A minibinder against a probable phosphoglycerate mutase from Desulfonatronum

A leucine in a loop near the target's C-terminus offered the starting binder both a hydrophobic side chain to pack against and a backbone to pair with. Around it lay more nonpolar residues and a rim of charged ones. The binder was 65 residues long, and each trial mutated the best design so far. All structures and mutation effects came from computer predictions, and none was measured.

Target sequence: MTQRTYFSLMRHAPTDWNKEKRIQGQIQTGIAPESRQTCLRWGEVLLEHQARWGEPGPMTRIVSSDLDRAVQTANLVNRALKLPLDKDAGLREQDWGQWSGRRIRDLRAEEGEEVRKQEALGWKFAPPGGESRVDVRGRAWRSLQRLAGEHPGEHILIVTHLGVLKCVMYSLLKMRFLPEEGDPLLPNAVHGLVLVGGENSSPSVENSRQCEYAMNGNERDGFNGRYRLQILALNQDVLGG

Starting binder sequence: NIGKEPMEIDYKGYEFELYPSIQKGIPMIVIIYRRIDDDLTSHKKVPLSEVKNEEDLLKILDKLI

That leucine was the target's L234. The binder's second strand ran alongside it, with P20 and I22 forming backbone hydrogen bonds to target L234, N235 and D237. Binder Y19, V30 and I32 covered the hydrophobic patch formed by target L173, I231 and L234, while a binder loop lay against target M175, R176, E180 and E181.

Trial 1, K to R at position 45, was predicted to be neutral. Like the lysine, the arginine on the binder's fourth strand hydrogen-bonded to the backbone of target P184 and rested against L186, so either long, basic side chain seemed to serve. Salt bridges from binder E8 and E15 to target R209 disappeared at no apparent net cost. The starting design was kept.

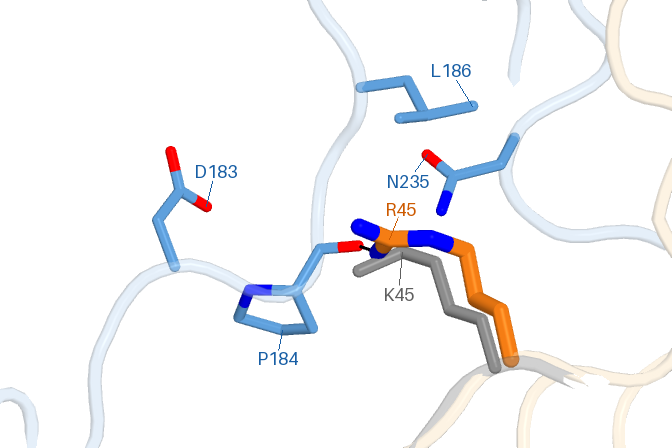
K to R at position 45, with the old side chain in gray, the new one in orange and target D183, P184, L186 and N235 in blue. Each close-up shows one of several predicted models, with close polar atoms joined by dashes; only those that persist from model to model count as bonds in the text.

Trial 2 combined P to R at position 20 with I to R at position 32 and was predicted to be strongly deleterious. The variant could not be placed reliably on the target. Binder P20 had paired with the backbone of target L234, and I32 had leaned on target L173. Burying a charge in that nonpolar patch could be costly, but the two mutations were not separated here.

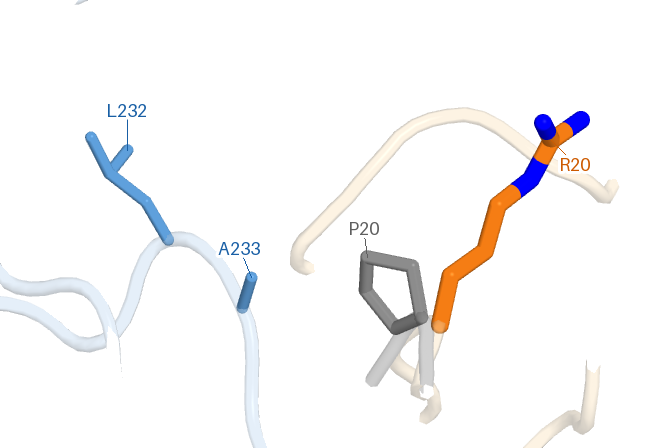
P to R at position 20, laid onto the earlier design's pose, near target L232 and A233.

Trial 3, M to R at position 7 with I to F at position 22, came out ahead in the prediction. Position 7, on the first strand, had no lasting target contact before or after. Binder F22 kept the backbone bonds to target N235 and D237 but lost isoleucine's packing on Q236, while binder P6 settled against target L232. These contacts did not clearly explain the gain. Both mutations were carried forward.

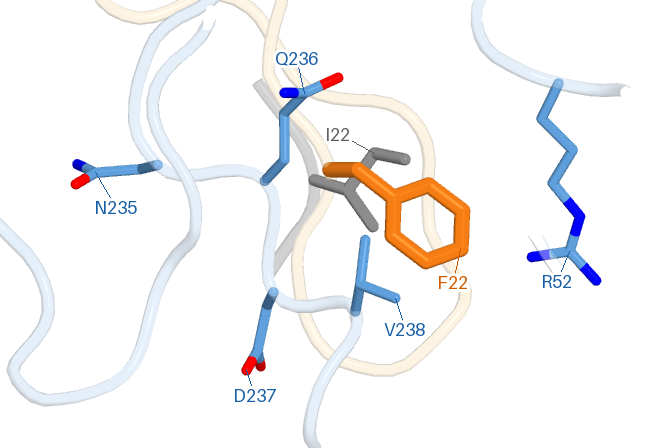
I to F at position 22, with target R52, N235, Q236, D237 and V238.

In trial 4, E to W at position 17 and I to L at position 32 were together expected to hurt badly, leaving no dependable binding pose. Tryptophan could not replace the salt bridge from binder E17 to target K174, and leucine changed the shape of the side chain facing target L173. Either could have been responsible.

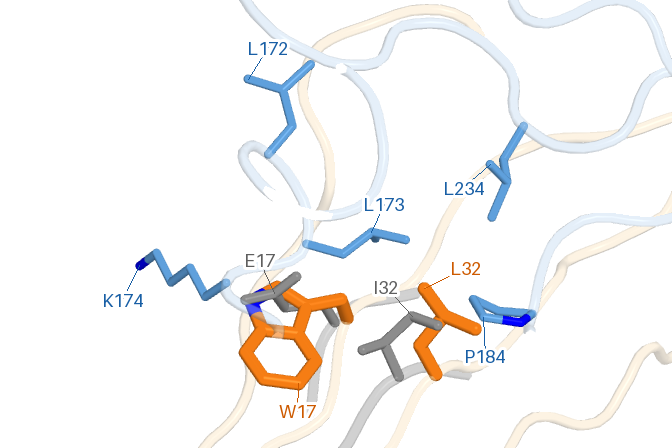
I to L at position 32 and E to W at position 17, with target L172, L173, K174, P184 and L234.

Trial 5, P to F at position 20, fell far behind in the prediction, and the binder's placement became uncertain. Proline's bond to target L234 had used only its backbone, which phenylalanine could also supply in principle. Since both replacements at this position were large and lacked proline's backbone constraint, its compactness or rigidity may have been what held the strand against the target.

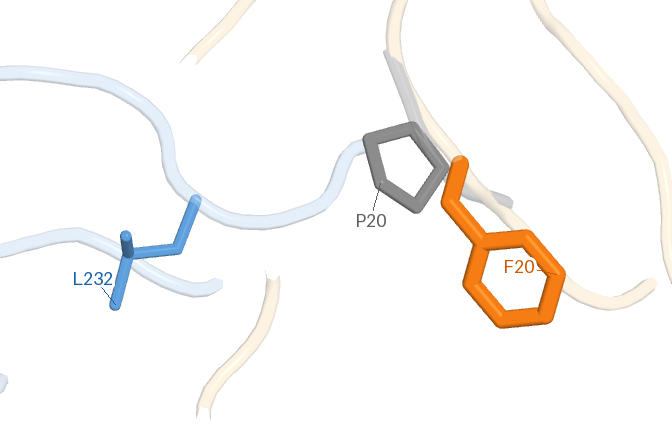
P to F at position 20, laid onto the earlier design's pose, beside target L232.

Trial 6 made four mutations, E to D at positions 8 and 15, F to M at position 22 and D to E at position 39, and was predicted to be strongly deleterious. Positions 8 and 15 had little or no target contact. Binder M22 retained the backbone pairing and packed against target Q236. In the binder's loop, E39 still touched target R176 but lost aspartate's salt bridge to it, and L40 left target E181. No single cause could be identified.

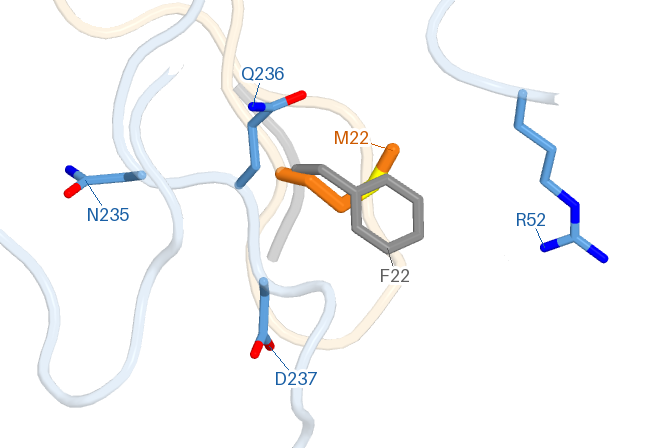
F to M at position 22, with target R52, N235, Q236 and D237.

Trial 7, Y to W at position 19, was expected to hurt. Tryptophan lay against the same target residues as tyrosine: L173, I231 and L234. The contacts alone did not account for the setback, though the larger ring may have fitted this hydrophobic patch less well. Tyrosine was retained.

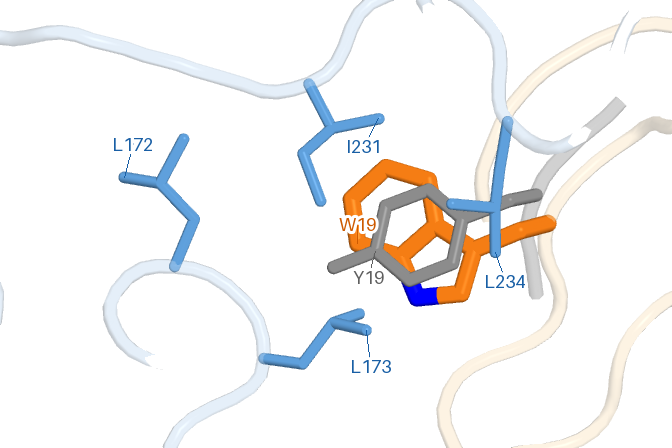
Y to W at position 19, with target L172, L173, I231 and L234.

Trial 8 paired E to W at position 15 with S to F at position 21 and came out far behind in the prediction. Position 15 stayed clear of the target. Binder S21 had hydrogen-bonded to the backbone of target L234 and N235, whereas phenylalanine only pressed against L186 and N235. The binder shifted, losing the P20 bond to target L234 and the E17 salt bridge to target K174. A bulky ring replacing a small hydroxyl at the strand junction was the likelier cause.

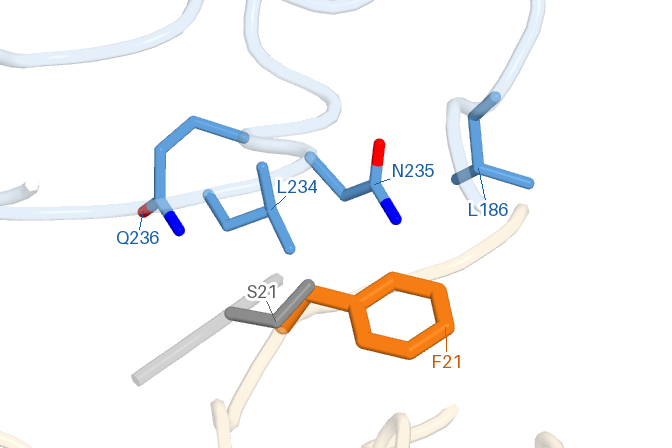
S to F at position 21, with target L186, L234, N235 and Q236.

Trial 9 brought together S to N at position 21, F to I at position 22, R to S at position 34 and D to W at position 39, and was expected to hurt severely. No trustworthy pose emerged. The mutations removed the S21 hydroxyl, the F22 ring, the R34 side chain that bonded to the backbone of target L173, and the D39 charge that paired with target R176. Their separate costs were unknown.

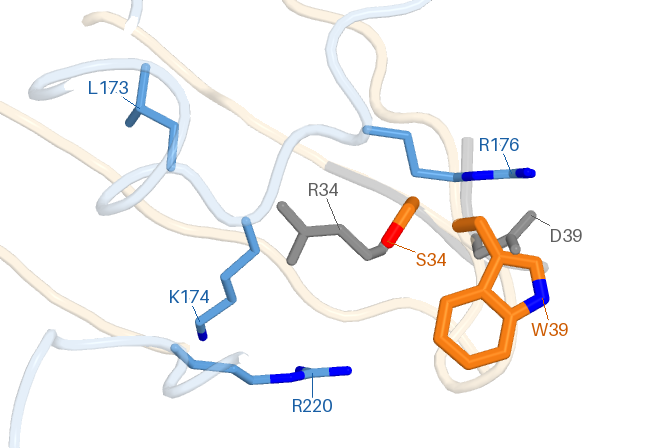
D to W at position 39 and R to S at position 34, laid onto the earlier design's pose, with target L173, K174, R176 and R220.

Trial 10 combined I to L at position 9, F to R at position 22, Q to E at position 23 and I to F at position 32, and was predicted to be strongly deleterious. Position 9 remained off the interface, and positions 22 and 23 kept their contacts. Binder F32 reached beyond target L173 to P184 and L234, while binder Y19 lost its hold on L234, suggesting that the new ring crowded the tyrosine. The D39 salt bridge to target R176 also broke, and the cause remained open.

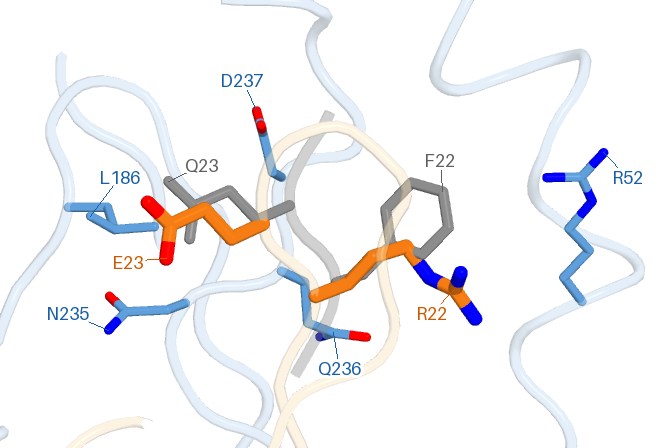
F to R at position 22 and Q to E at position 23, with target R52, L186, N235, Q236 and D237.

Trial 11, E to Y at position 17 with K to R at position 45, was predicted to be neutral. Binder Y17 exchanged the salt bridge to target K174 for a hydrogen bond, suggesting that a polar partner could suffice there. Binder R45 bonded to the backbone of target P184 and lay on L186, both of which lysine had only grazed in the best design so far. Neither mutation was adopted.

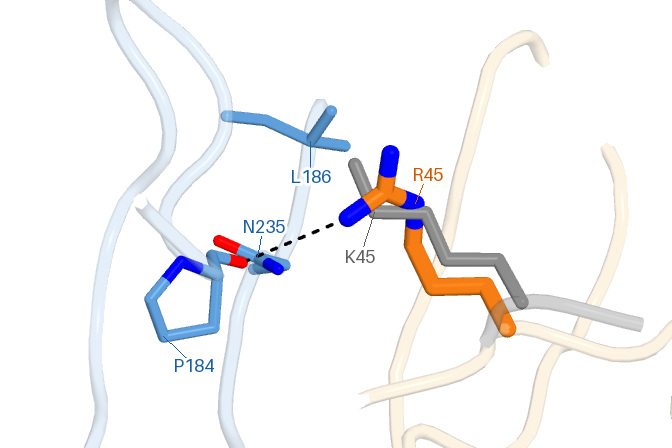
K to R at position 45, with target P184, L186 and N235.

Trial 12 introduced E to K at position 15, F to Y at position 22, L to K at position 40 and K to I at position 45, and came out behind in the prediction. Binder Y22 added packing on target Q236 and V238, while positions 15 and 45 still made little or no contact. Binder K40 gave up leucine's packing on target E180 and E181 and formed no salt bridge with them, so opposite charges nearby did not guarantee a pairing.

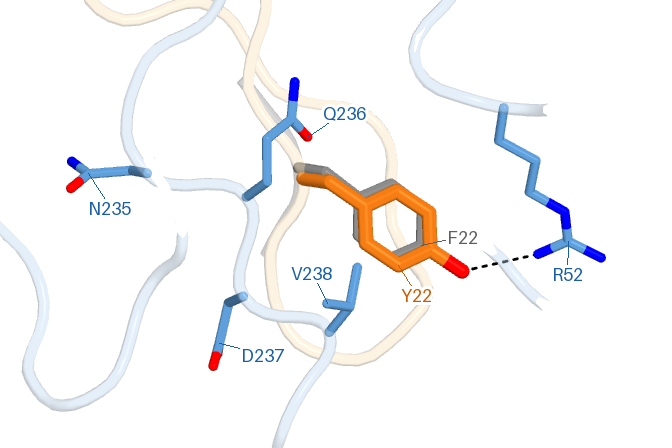
F to Y at position 22, with target R52, N235, Q236, D237 and V238.

In trial 13, V to L at position 30 and T to Y at position 41 were predicted to be strongly deleterious, with no reliable placement of the binder. Binder V30 had sat against target L234, and T41 against target M175 with a backbone bond to E181. Both replacements were larger, so either may have overfilled a close fit.

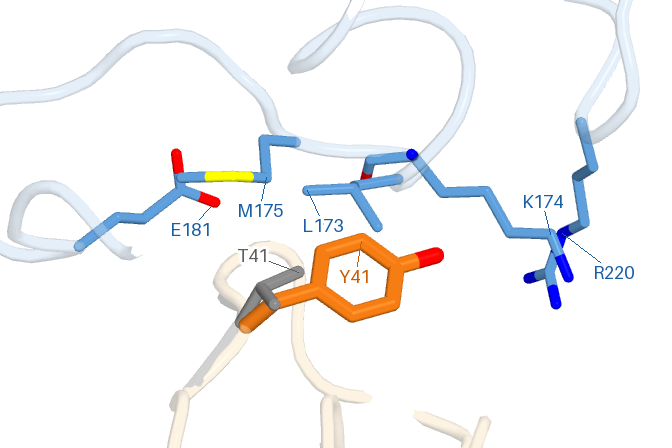
T to Y at position 41, laid onto the earlier design's pose, with target L173, K174, M175, E181 and R220.

Trial 14, P to D at position 27, was predicted to be beneficial. Proline, on the binder's third strand, had made no lasting target contact, but aspartate formed a salt bridge with target R52. This added charge pair plausibly explained the gain, and the variant became the best design so far.

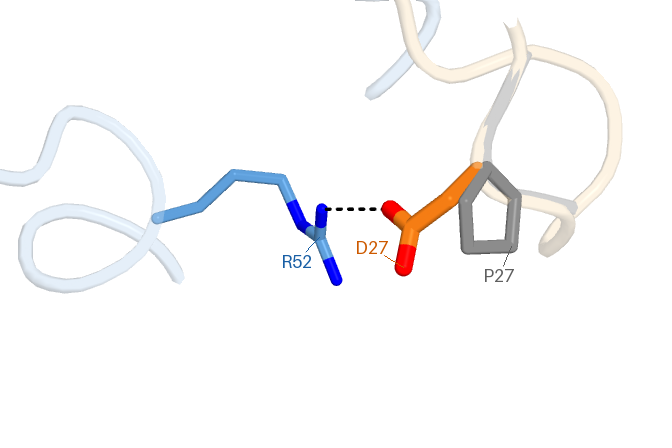
P to D at position 27, with target R52.

Trial 15, D to W at position 27, was expected to hurt. Tryptophan merely brushed target R52 and Q236 in place of the salt bridge. Binder F22 also lost its backbone bond to target N235 and the packing it had by then acquired on Q236 and V238. Position 27 appeared to reward negative charge over bulk, and aspartate stayed.

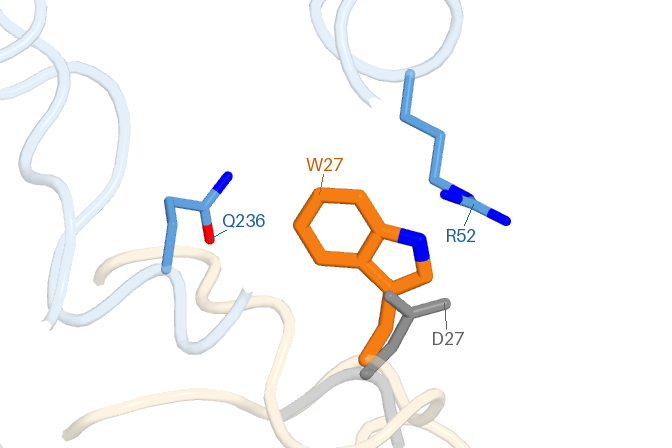
D to W at position 27, with target R52 and Q236.

Trial 16, Q to E at position 23, came out behind in the prediction. Glutamate kept glutamine's packing on target L186 and added a hydrogen bond to N235, but binder S21 lost its bond to the N235 backbone. The new contact may have come at the expense of a better one, and the mutation was not kept.

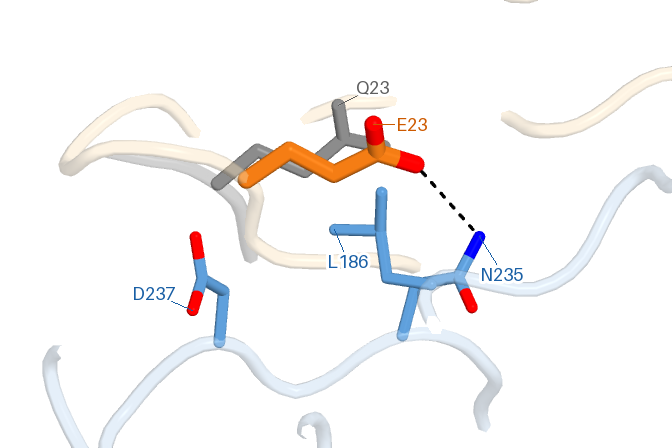
Q to E at position 23, with target L186, N235 and D237.

Trial 17 combined Q to E at position 23, V to T at position 30, D to G at position 39 and K to R at position 45, and was expected to help. Binder T30, similar in size to valine, stayed against target L234 and added a hydrogen bond to N235, whose backbone S21 again released. Binder E23 and R45 lay on target L186, G39 gave up the salt bridge to target R176, and E8 gained one to target K174. Threonine was a plausible contributor, since E23 and R45 had not helped alone, but it was not isolated. All four were carried forward.

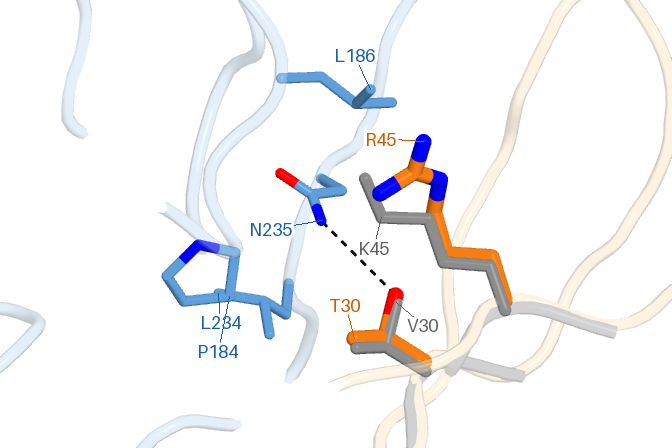
K to R at position 45 and V to T at position 30, with target P184, L186, L234 and N235.

Trial 18, D to G at position 38 with L to A at position 40, was predicted to be neutral. Position 38 only skimmed target R176 with either residue, and alanine lost most of leucine's contact with target E180 and E181. These loop side chains apparently contributed little, and the best design so far stood.

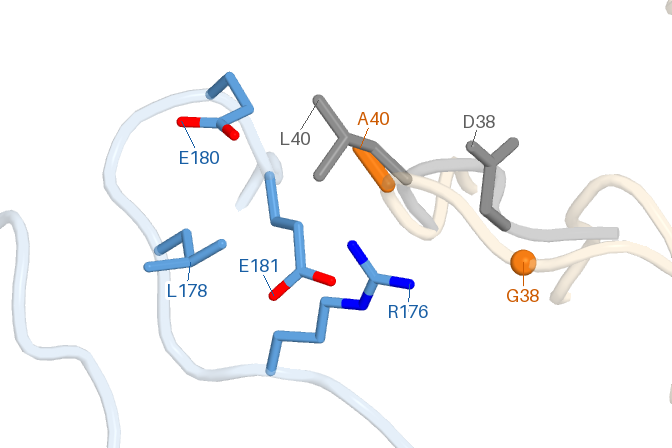
L to A at position 40 and D to G at position 38, with target R176, L178, E180 and E181.

The best design overall came from trial 17 and also carried the mutations of trials 3 and 14. It came out far ahead of the start in the prediction, with a confidently modelled interface.

Final binder sequence: NIGKEPREIDYKGYEFELYPSFEKGIDMITIIYRRIDDGLTSHKRVPLSEVKNEEDLLKILDKLI

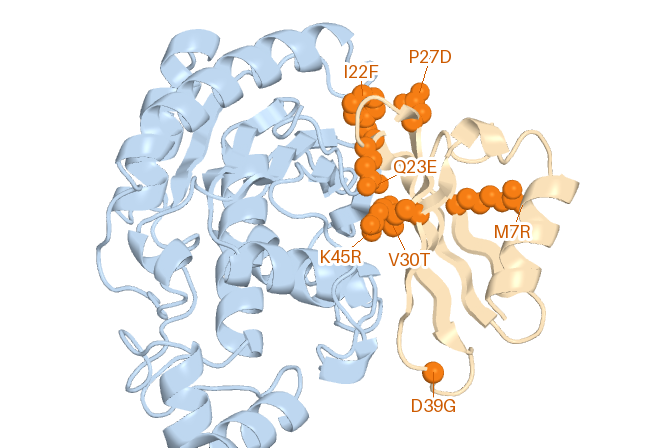
The final complex, with the target in pale blue, the binder in pale orange and side chains that differ from the start as orange spheres.

The predictions favored a binder strand paired with the backbone of target L234, N235 and D237, with proline at position 20, a small hydrogen-bonding serine at 21 and phenylalanine at 22. Over target L173, I231 and L234 they favored tyrosine at 19, isoleucine at 32 and a compact residue at 30, where threonine could also reach N235. Binder R34 and T41 held the region from target L173 to M175 and were never changed alone.

At the rim, the predictions favored an acidic or hydrogen-bonding residue at 17 for target K174 and aspartate at 27 near target R52, although that salt bridge was not among the final design's steady contacts. Positions 38 to 40 tolerated small residues, and 45 accepted lysine or arginine. The main thing to avoid was extra bulk in the center of the interface: larger side chains at 19 and 20 were predicted to hurt on their own, as was every combination that enlarged 21, 30, 32 or 41.